# Reading a nanobody's interface with an NTF2 family protein

Our target is a nuclear transport factor 2 (NTF2) family protein from Actinomycetota. The site is mostly helical, with the charged side chains of aspartate, lysine and arginine lying among nonpolar ones.

Target sequence: MAKEHPNVMIAREGFEAFEKGDMGWMDEHLSDDVVWHVGGNSKWAGAYEGKAKVLDMFVRQTQAMGSSPDVDIHDILGNDEHVVTLGTARATGPDGSSAEWKYVQVFHIKDGKAVEVWGMAENDAAVDPFLDRLPG

The binder is a 120-residue nanobody that meets this site with its three CDR loops and part of its framework.

Starting sequence: QVQLQESGGGLVQAGGSLRLSCAASGRTFSNSSMAWFRQTPGKEREFVAAITLDTGITLYADSVKGRLTISRGNAKNTVSLQMNVLKPDDTAVYYCAAFGESDSLGSVYWGQGTQVTVSS

A model of the two together, with the target as the first chain:
Amino acid sequence: MAKEHPNVMIAREGFEAFEKGDMGWMDEHLSDDVVWHVGGNSKWAGAYEGKAKVLDMFVRQTQAMGSSPDVDIHDILGNDEHVVTLGTARATGPDGSSAEWKYVQVFHIKDGKAVEVWGMAENDAAVDPFLDRLPG
Amino acid sequence: QVQLQESGGGLVQAGGSLRLSCAASGRTFSNSSMAWFRQTPGKEREFVAAITLDTGITLYADSVKGRLTISRGNAKNTVSLQMNVLKPDDTAVYYCAAFGESDSLGSVYWGQGTQVTVSS
Repeated sequence: MAKEHPNVMIAREGFEAFEKGDMGWMDEHLSDDVVWHVGGNSKWAGAYEGKAKVLDMFVRQTQAMGSSPDVDIHDILGNDEHVVTLGTARATGPDGSSAEWKYVQVFHIKDGKAVEVWGMAENDAAVDPFLDRLPG
Repeated sequence: QVQLQESGGGLVQAGGSLRLSCAASGRTFSNSSMAWFRQTPGKEREFVAAITLDTGITLYADSVKGRLTISRGNAKNTVSLQMNVLKPDDTAVYYCAAFGESDSLGSVYWGQGTQVTVSS
């Protein structure tokens, strides 16, 4: 069995919860004052300030895609202050379009909760047009 | 400022049904969502279901799929939770939550909770 840093284990649980549609992880592990940065230049890009806005964005993004993106995690690395996730995301939109992109997601941890999150694609041109076509 | 009021809780036998309702007042949310969470003593609060008020999109925790249904009510900023085939494990205090865009606040608003007790 592998012993991982507690923050890495919590982040892994978050991706599992996401796949099950369980917003409880975000309620528990995001600070009330969290800032979630969606990278790139799509209509979804920008900073979502506060847990309420992040939760609302999560519900709406699931609708826009029809399901959560499929995420293939390559590695999760972290320490007391940060967790970095490396992987490949795949999504299909309701119009039948799709995108696949390598991503990095960074969590800044303070007092056991994420206070800031950055989601970044390796190549915004691979994903931004797909995101711009989504309804919403 | 914003207040949430849950209703419809109570005692029911296993296999039975209940319908919970929640209304948000004080300020109308544009592009807002509402959700149900539940909590048993000594455990973390657990997500049940969410719905967008403007578009009606739903999201469910796997543990409740097929048995619980969230829907928008007739009144603005109102949701309900239809609970069918209830099990003793569904016993909890059910909390209504509202979140999303607000005028100047990014806060999640919570109700006081309504008790659901499912007897065997």

Every structure and change in binding here is computed, not measured. Residues are numbered sequentially along each chain, with no antibody numbering scheme.

## S32M

Binder Ser32, in CDR1, only grazes target Asp56 and Arg60. Is the S32M design predicted to bind more strongly than the starting one?

Yes, the prediction is stronger, and S32M is carried forward. Met32 makes no steady contact with the target in this design, so the contacts do not explain the gain.

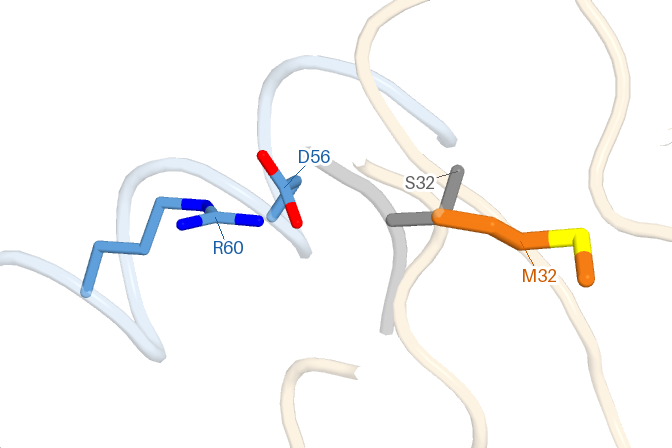
S32M beside target Asp56 and Arg60, with the old side chain gray, the new one orange and target residues blue. Here and below, any dashes link polar atoms that lie close in one sampled model; a bond that most other predictions lack is treated as absent in the text.

## L59V+G100D

In CDR2, Leu59 rests against target Met23, Phe58 and Val59. In CDR3, Gly100 brushes target Ala52, Lys53 and Asp56. Does L59V+G100D improve predicted binding?

No, it comes out far worse, with no reliable pose, and we drop it. Valine may fall short of the nonpolar patch, or aspartate may repel target Asp56, but we cannot separate the two.

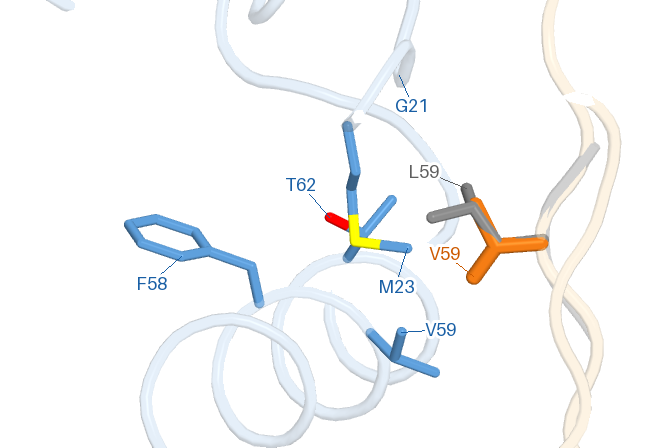
L59V with target Met23, Phe58 and Val59.

## D103E+G106Q

Within CDR3, Asp103 lightly touches target Lys53, while Gly106 skims target Asp32, Gly50 and Lys51. Does D103E+G106Q weaken modelled binding?

No, it looks unaffected, and neither mutation is kept. Glu103 still only grazes the lysine. Gln106 forms backbone-to-backbone hydrogen bonds with target Lys51 and Ala52, which bring no evident net gain.

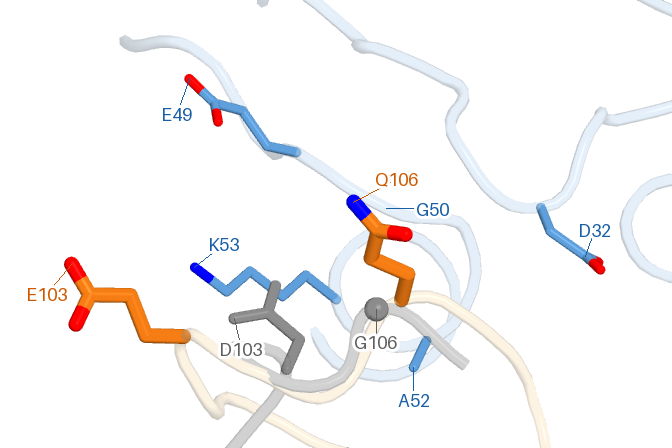
D103E+G106Q with target Asp32, Glu49, Gly50, Ala52 and Lys53.

## G106A

Binder Gly106, at the edge of target Asp32, Gly50 and Lys51, now gains just a methyl group. Where does G106A land relative to the best design so far?

On par in the prediction, so glycine stays. Ala106 only brushes target Asp32, which suggests that a side chain here matters little.

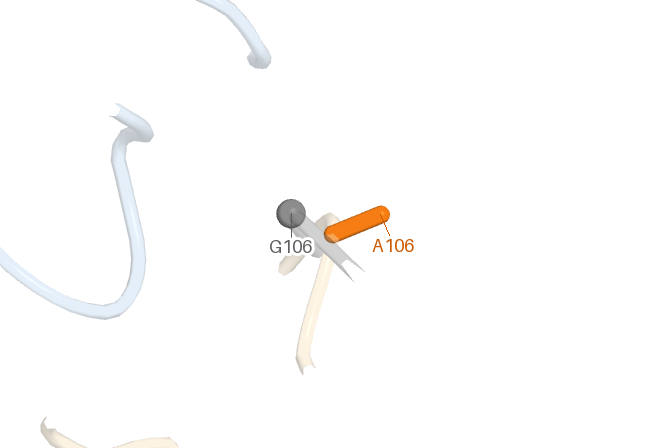
G106A, with no target residue near enough to draw.

## T52V+T58A+G100V

In CDR2, Thr52 lies against target Arg60 and Thr58 grazes target Gln63. Binder Gly100 skims target Ala52, Lys53 and Asp56. What happens to binding with T52V+T58A+G100V?

It is predicted to deteriorate sharply, and the design is discarded. The CDR2 positions keep their contacts, while Val100 brushes only target Ala52. Binder Leu59 and Leu105 pick up target Gly21 and Glu49 respectively, but binder Phe99 loses target Val59. No single mutation can take the blame.

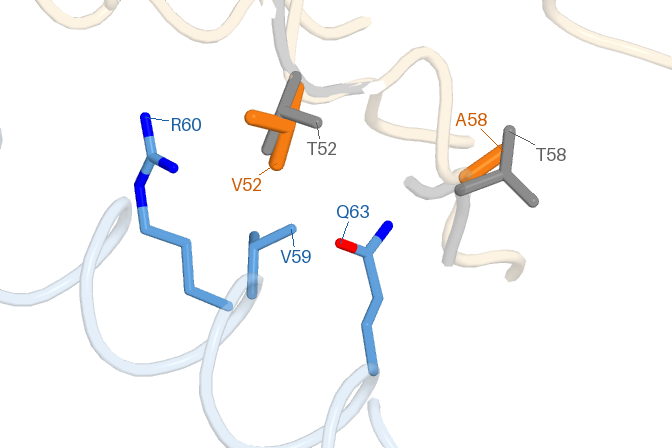
T52V+T58A with target Val59, Arg60 and Gln63.

## D54S

Asp54, in CDR2, forms a salt bridge with target Arg60. Does D54S sacrifice predicted binding strength?

Yes, a great deal, so aspartate stays. No dependable pose emerges, but the likely cause is that a neutral serine cannot balance the arginine's charge.

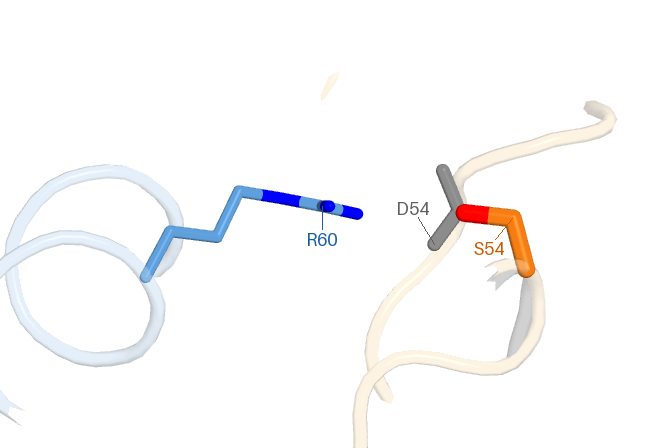
D54S laid onto the earlier design's pose, beside target Arg60.

## L59F

Binder Leu59, nestled against target Met23, Phe58 and Val59, becomes aromatic. Is L59F expected to bind more strongly than the best design so far?

No, it is predicted to be far weaker, its pose is uncertain, and we keep leucine. A nonpolar patch also has a shape, and a rigid ring may fit this one poorly.

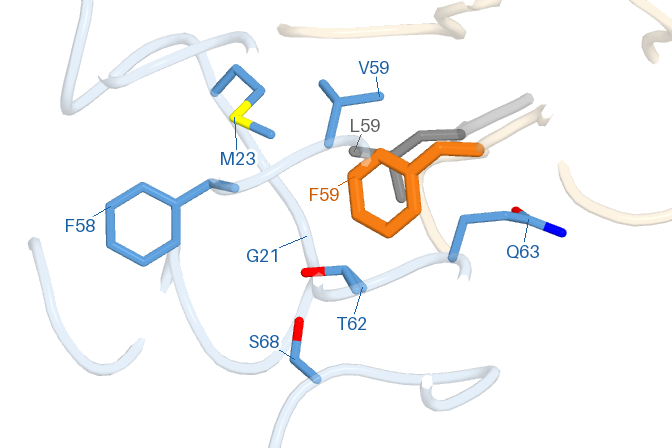
L59F among target Met23, Phe58, Val59, Thr62 and Gln63.

## I57S

Ile57, in CDR2, leans on target Gln63. Does I57S make the nanobody bind better in the model?

Yes, predicted binding goes up, and I57S joins S32M. Ser57 stays against the glutamine and adds a hydrogen bond to it. A small polar residue probably suits that amide better than a hydrocarbon does.

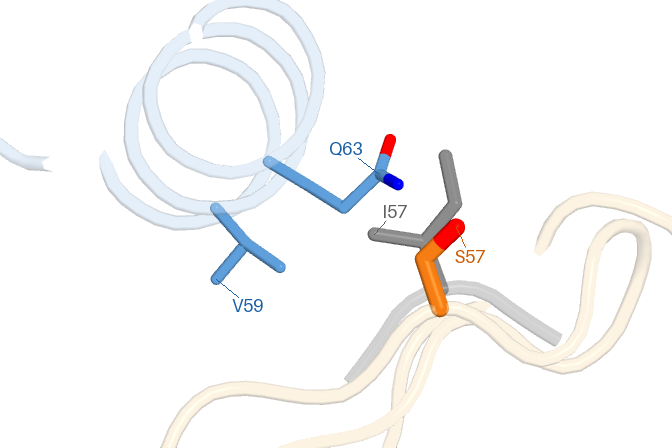
I57S with target Val59 and Gln63.

## G100V

Binder Gly100 still makes only glancing contact with target Ala52, Lys53 and Asp56. Does G100V alone weaken computed binding?

Yes, severely, and the design is set aside. Without a trustworthy pose, we can only infer that a branched side chain disturbs the loop in these surroundings.

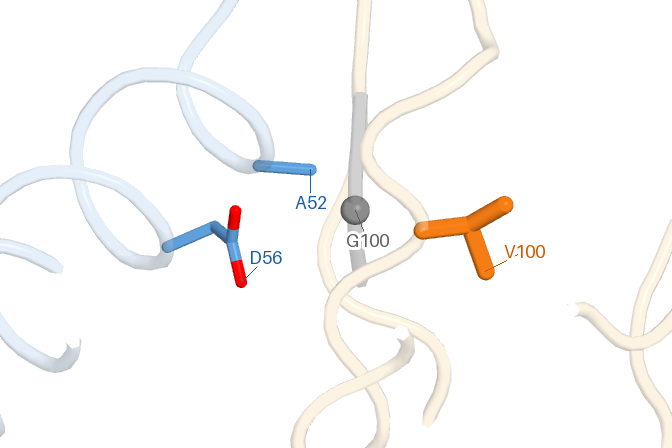
G100V with target Ala52 and Asp56.

## G100L

Now leucine replaces that same glycine beside target Ala52, Lys53 and Asp56. Where does G100L land against the best design so far?

Far below it in predicted binding, again without a reliable pose, so it is dropped. Moving the branch farther from the backbone apparently does not help.

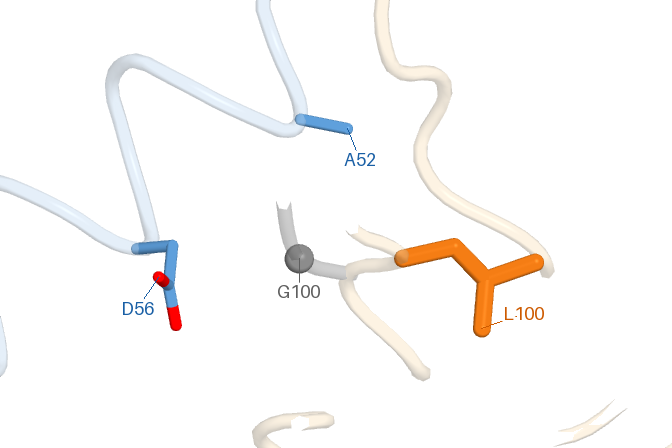
G100L laid onto the earlier design's pose, near target Ala52 and Asp56.

## N31I+T58A+G100V

Asn31, in CDR1, has a backbone hydrogen bond to target Arg60. Binder Thr58 now has no steady contact, and Gly100 grazes target Ala52, Lys53 and Asp56. What happens to binding with N31I+T58A+G100V?

It is predicted to improve, and all three mutations are carried forward. Ile31 has no lasting contact, Ala58 brushes target Gln63, and Val100 brushes target Ala52. Binder Phe99 loses target Val59, but binder Met32 now settles against target Ala52, Lys53 and Asp56.

Since G100V alone fares so badly, one or both of its companions must change the balance, perhaps by letting the loops rearrange around Met32. A mutation's value can depend on its company.

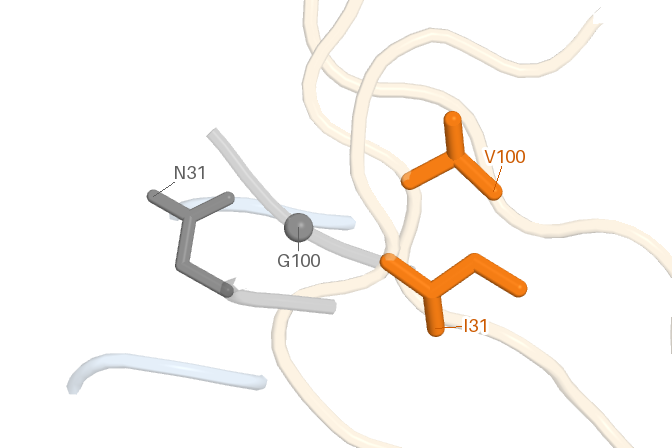
N31I+G100V, with the old binder laid onto the new pose and no target residue near enough to draw.

## S33I

Ser33, in CDR1, hydrogen-bonds to target Asp56. Does S33I cost binding strength in the model?

Yes, the predicted loss is large, no convincing pose is found, and serine stays. Isoleucine has no hydroxyl, so it probably deprives the carboxylate of a partner.

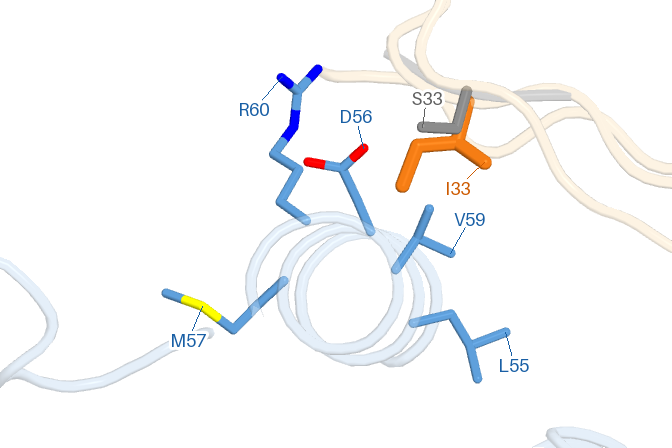
S33I laid onto the earlier design's pose, with target Leu55, Asp56, Val59 and Arg60.

## L53W+V108K

Leu53, in CDR2, has no steady contact, while Val108, in CDR3, sits against target Lys51 and Ala52. Is L53W+V108K predicted to be stronger than the best design so far?

No, it is computed to be far weaker and is discarded. Trp53 stays out of steady contact. Lys108 makes a salt bridge with target Asp27 but also nears the positive target Lys51. Binder Thr52 gains target Val59, while binder Met32, Ala50 and Phe99 lose their respective links to target Arg60, Val59 and Asp56. Repulsion and lost packing may outweigh the new bridge.

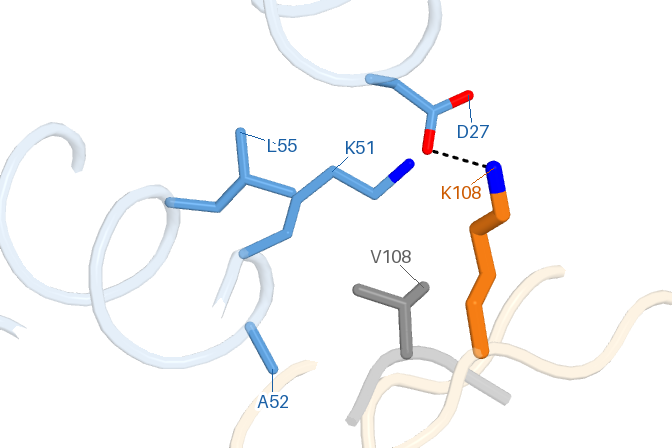
V108K with target Asp27, Lys51, Ala52 and Leu55.

## V108T

Threonine is shaped much like binder Val108, which presses on target Lys51 and Ala52. Does V108T improve predicted binding?

No, it is much worse, and valine stays. Thr108 only skims target Lys51, Ala52 and Leu55. Trading a methyl for a hydroxyl seems enough to spoil a nonpolar contact.

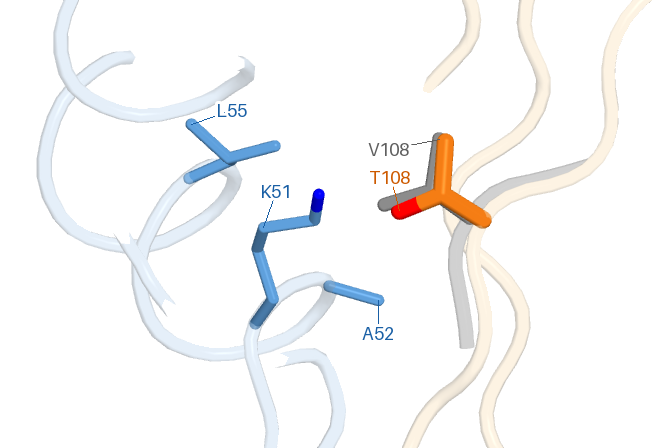
V108T with target Lys51, Ala52 and Leu55.

## L53W+S104G

Neither Leu53 in CDR2 nor Ser104 in CDR3 touches the target consistently. Does L53W+S104G weaken modelled binding?

No, predicted binding strengthens, and we keep both. Trp53 grazes target Arg60, and Gly104 makes a backbone hydrogen bond to target Lys53. Binder Phe47 and Ser57 gain backbone hydrogen bonds to target Asp22 and Gln63 respectively. Binder Leu59 takes over from Ser57 in packing against that glutamine, and binder Phe37 leaves target Asp27. Glycine's flexibility may help CDR3 settle, though neither mutation is tested alone.

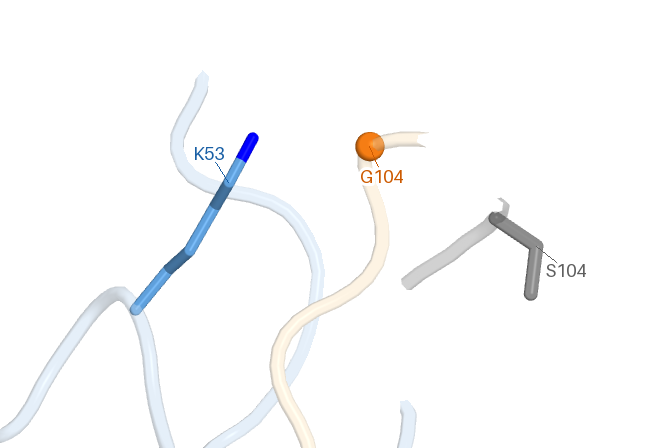
S104G beside target Lys53, with the old binder laid onto the new pose.

## F99W+S107T

In CDR3, Phe99 lies across target Ala52, Leu55 and Asp56, and Ser107 brushes that same alanine. Where does F99W+S107T land relative to the best design so far?

About level in predicted binding, so neither is kept. Trp99 also reaches target Val59, while Thr107 behaves like the serine. Binder Phe37 regains target Asp27, but binder Phe47 loses its bond to target Asp22 and binder Leu59 leaves target Gln63. The gains and losses may cancel.

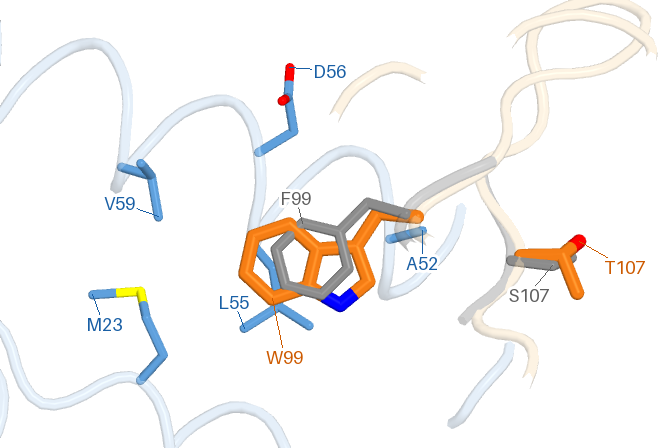
F99W+S107T with target Met23, Ala52, Leu55, Asp56 and Val59.

## S33I on the L53W+S104G background

Binder Ser33 still hydrogen-bonds to target Asp56. What happens to binding when this design carries S33I?

It is predicted to fall steeply, and we retain serine. Ile33 packs against target Asp56 and Val59 without the hydrogen bond. Binder Met32 and Phe47 lose their backbone bonds to target Arg60 and Asp22, and binder Ala50 loses target Val59. Nonpolar bulk seems a poor substitute for the hydroxyl.

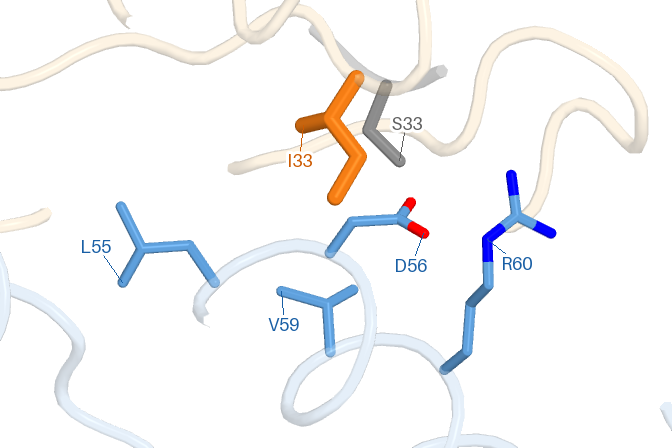
S33I with target Leu55, Asp56, Val59 and Arg60.

## T52Y

Binder Thr52 rests on target Arg60. Does T52Y sacrifice predicted strength?

Yes, heavily, and threonine stays. Tyr52 lies against target Asp56 and Arg60 and hydrogen-bonds to the aspartate, but the pose shifts. Framework Glu44 meets target Lys20 and Asp22, and framework Arg45 forms a backbone bond with target Met23, while binder Met32 loses target Ala52, Lys53 and Asp56. The large ring probably pushes the nanobody out of a better fit.

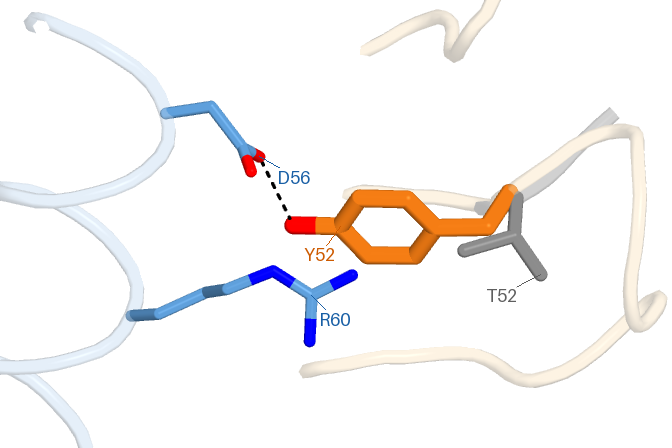
T52Y with target Asp56 and Arg60, the old binder laid onto the new pose.

## What this target wants from a binder

The best design overall carries N31I+S32M+L53W+I57S+T58A+G100V+S104G. It is predicted to bind far better than the start, with a confidently modelled interface.

Final sequence: QVQLQESGGGLVQAGGSLRLSCAASGRTFSIMSMAWFRQTPGKEREFVAAITWDTGSALYADSVKGRLTISRGNAKNTVSLQMNVLKPDDTAVYYCAAFVESDGLGSVYWGQGTQVTVSS

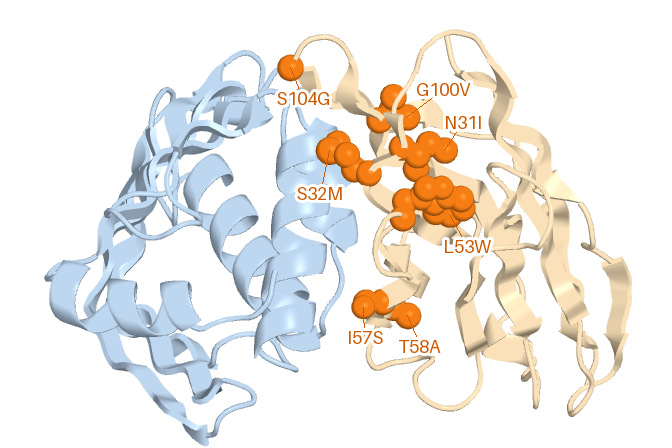
The final complex, with the target pale blue, the binder pale orange and the side chains that differ from the start as orange spheres.

The predictions favor compact polar partners for the target's polar residues: a hydroxyl at binder position 33 for Asp56, a carboxylate at 54 for Arg60, and serine at 57 for Gln63. Binder Glu101 also pairs with target Lys53, though no mutation tests it.

They also favor nonpolar side chains that fit closely. Binder Met32, Phe99 and Val108 gather around target Ala52, and binder Leu59 lies against target Val59, Thr62 and Gln63. Position 99 appears to accept either aromatic residue tried. Binder Gly104 and Gly106 add backbone hydrogen bonds along the target stretch from Glu49 to Lys53.

The predictions disfavor bulk at binder positions 33 and 52, a ring at 59, loss of charge at 54 and polarity at 108, even where a new contact forms. Enlarging position 100 alone is also disfavored: valine there appears in an improved design only alongside N31I+T58A.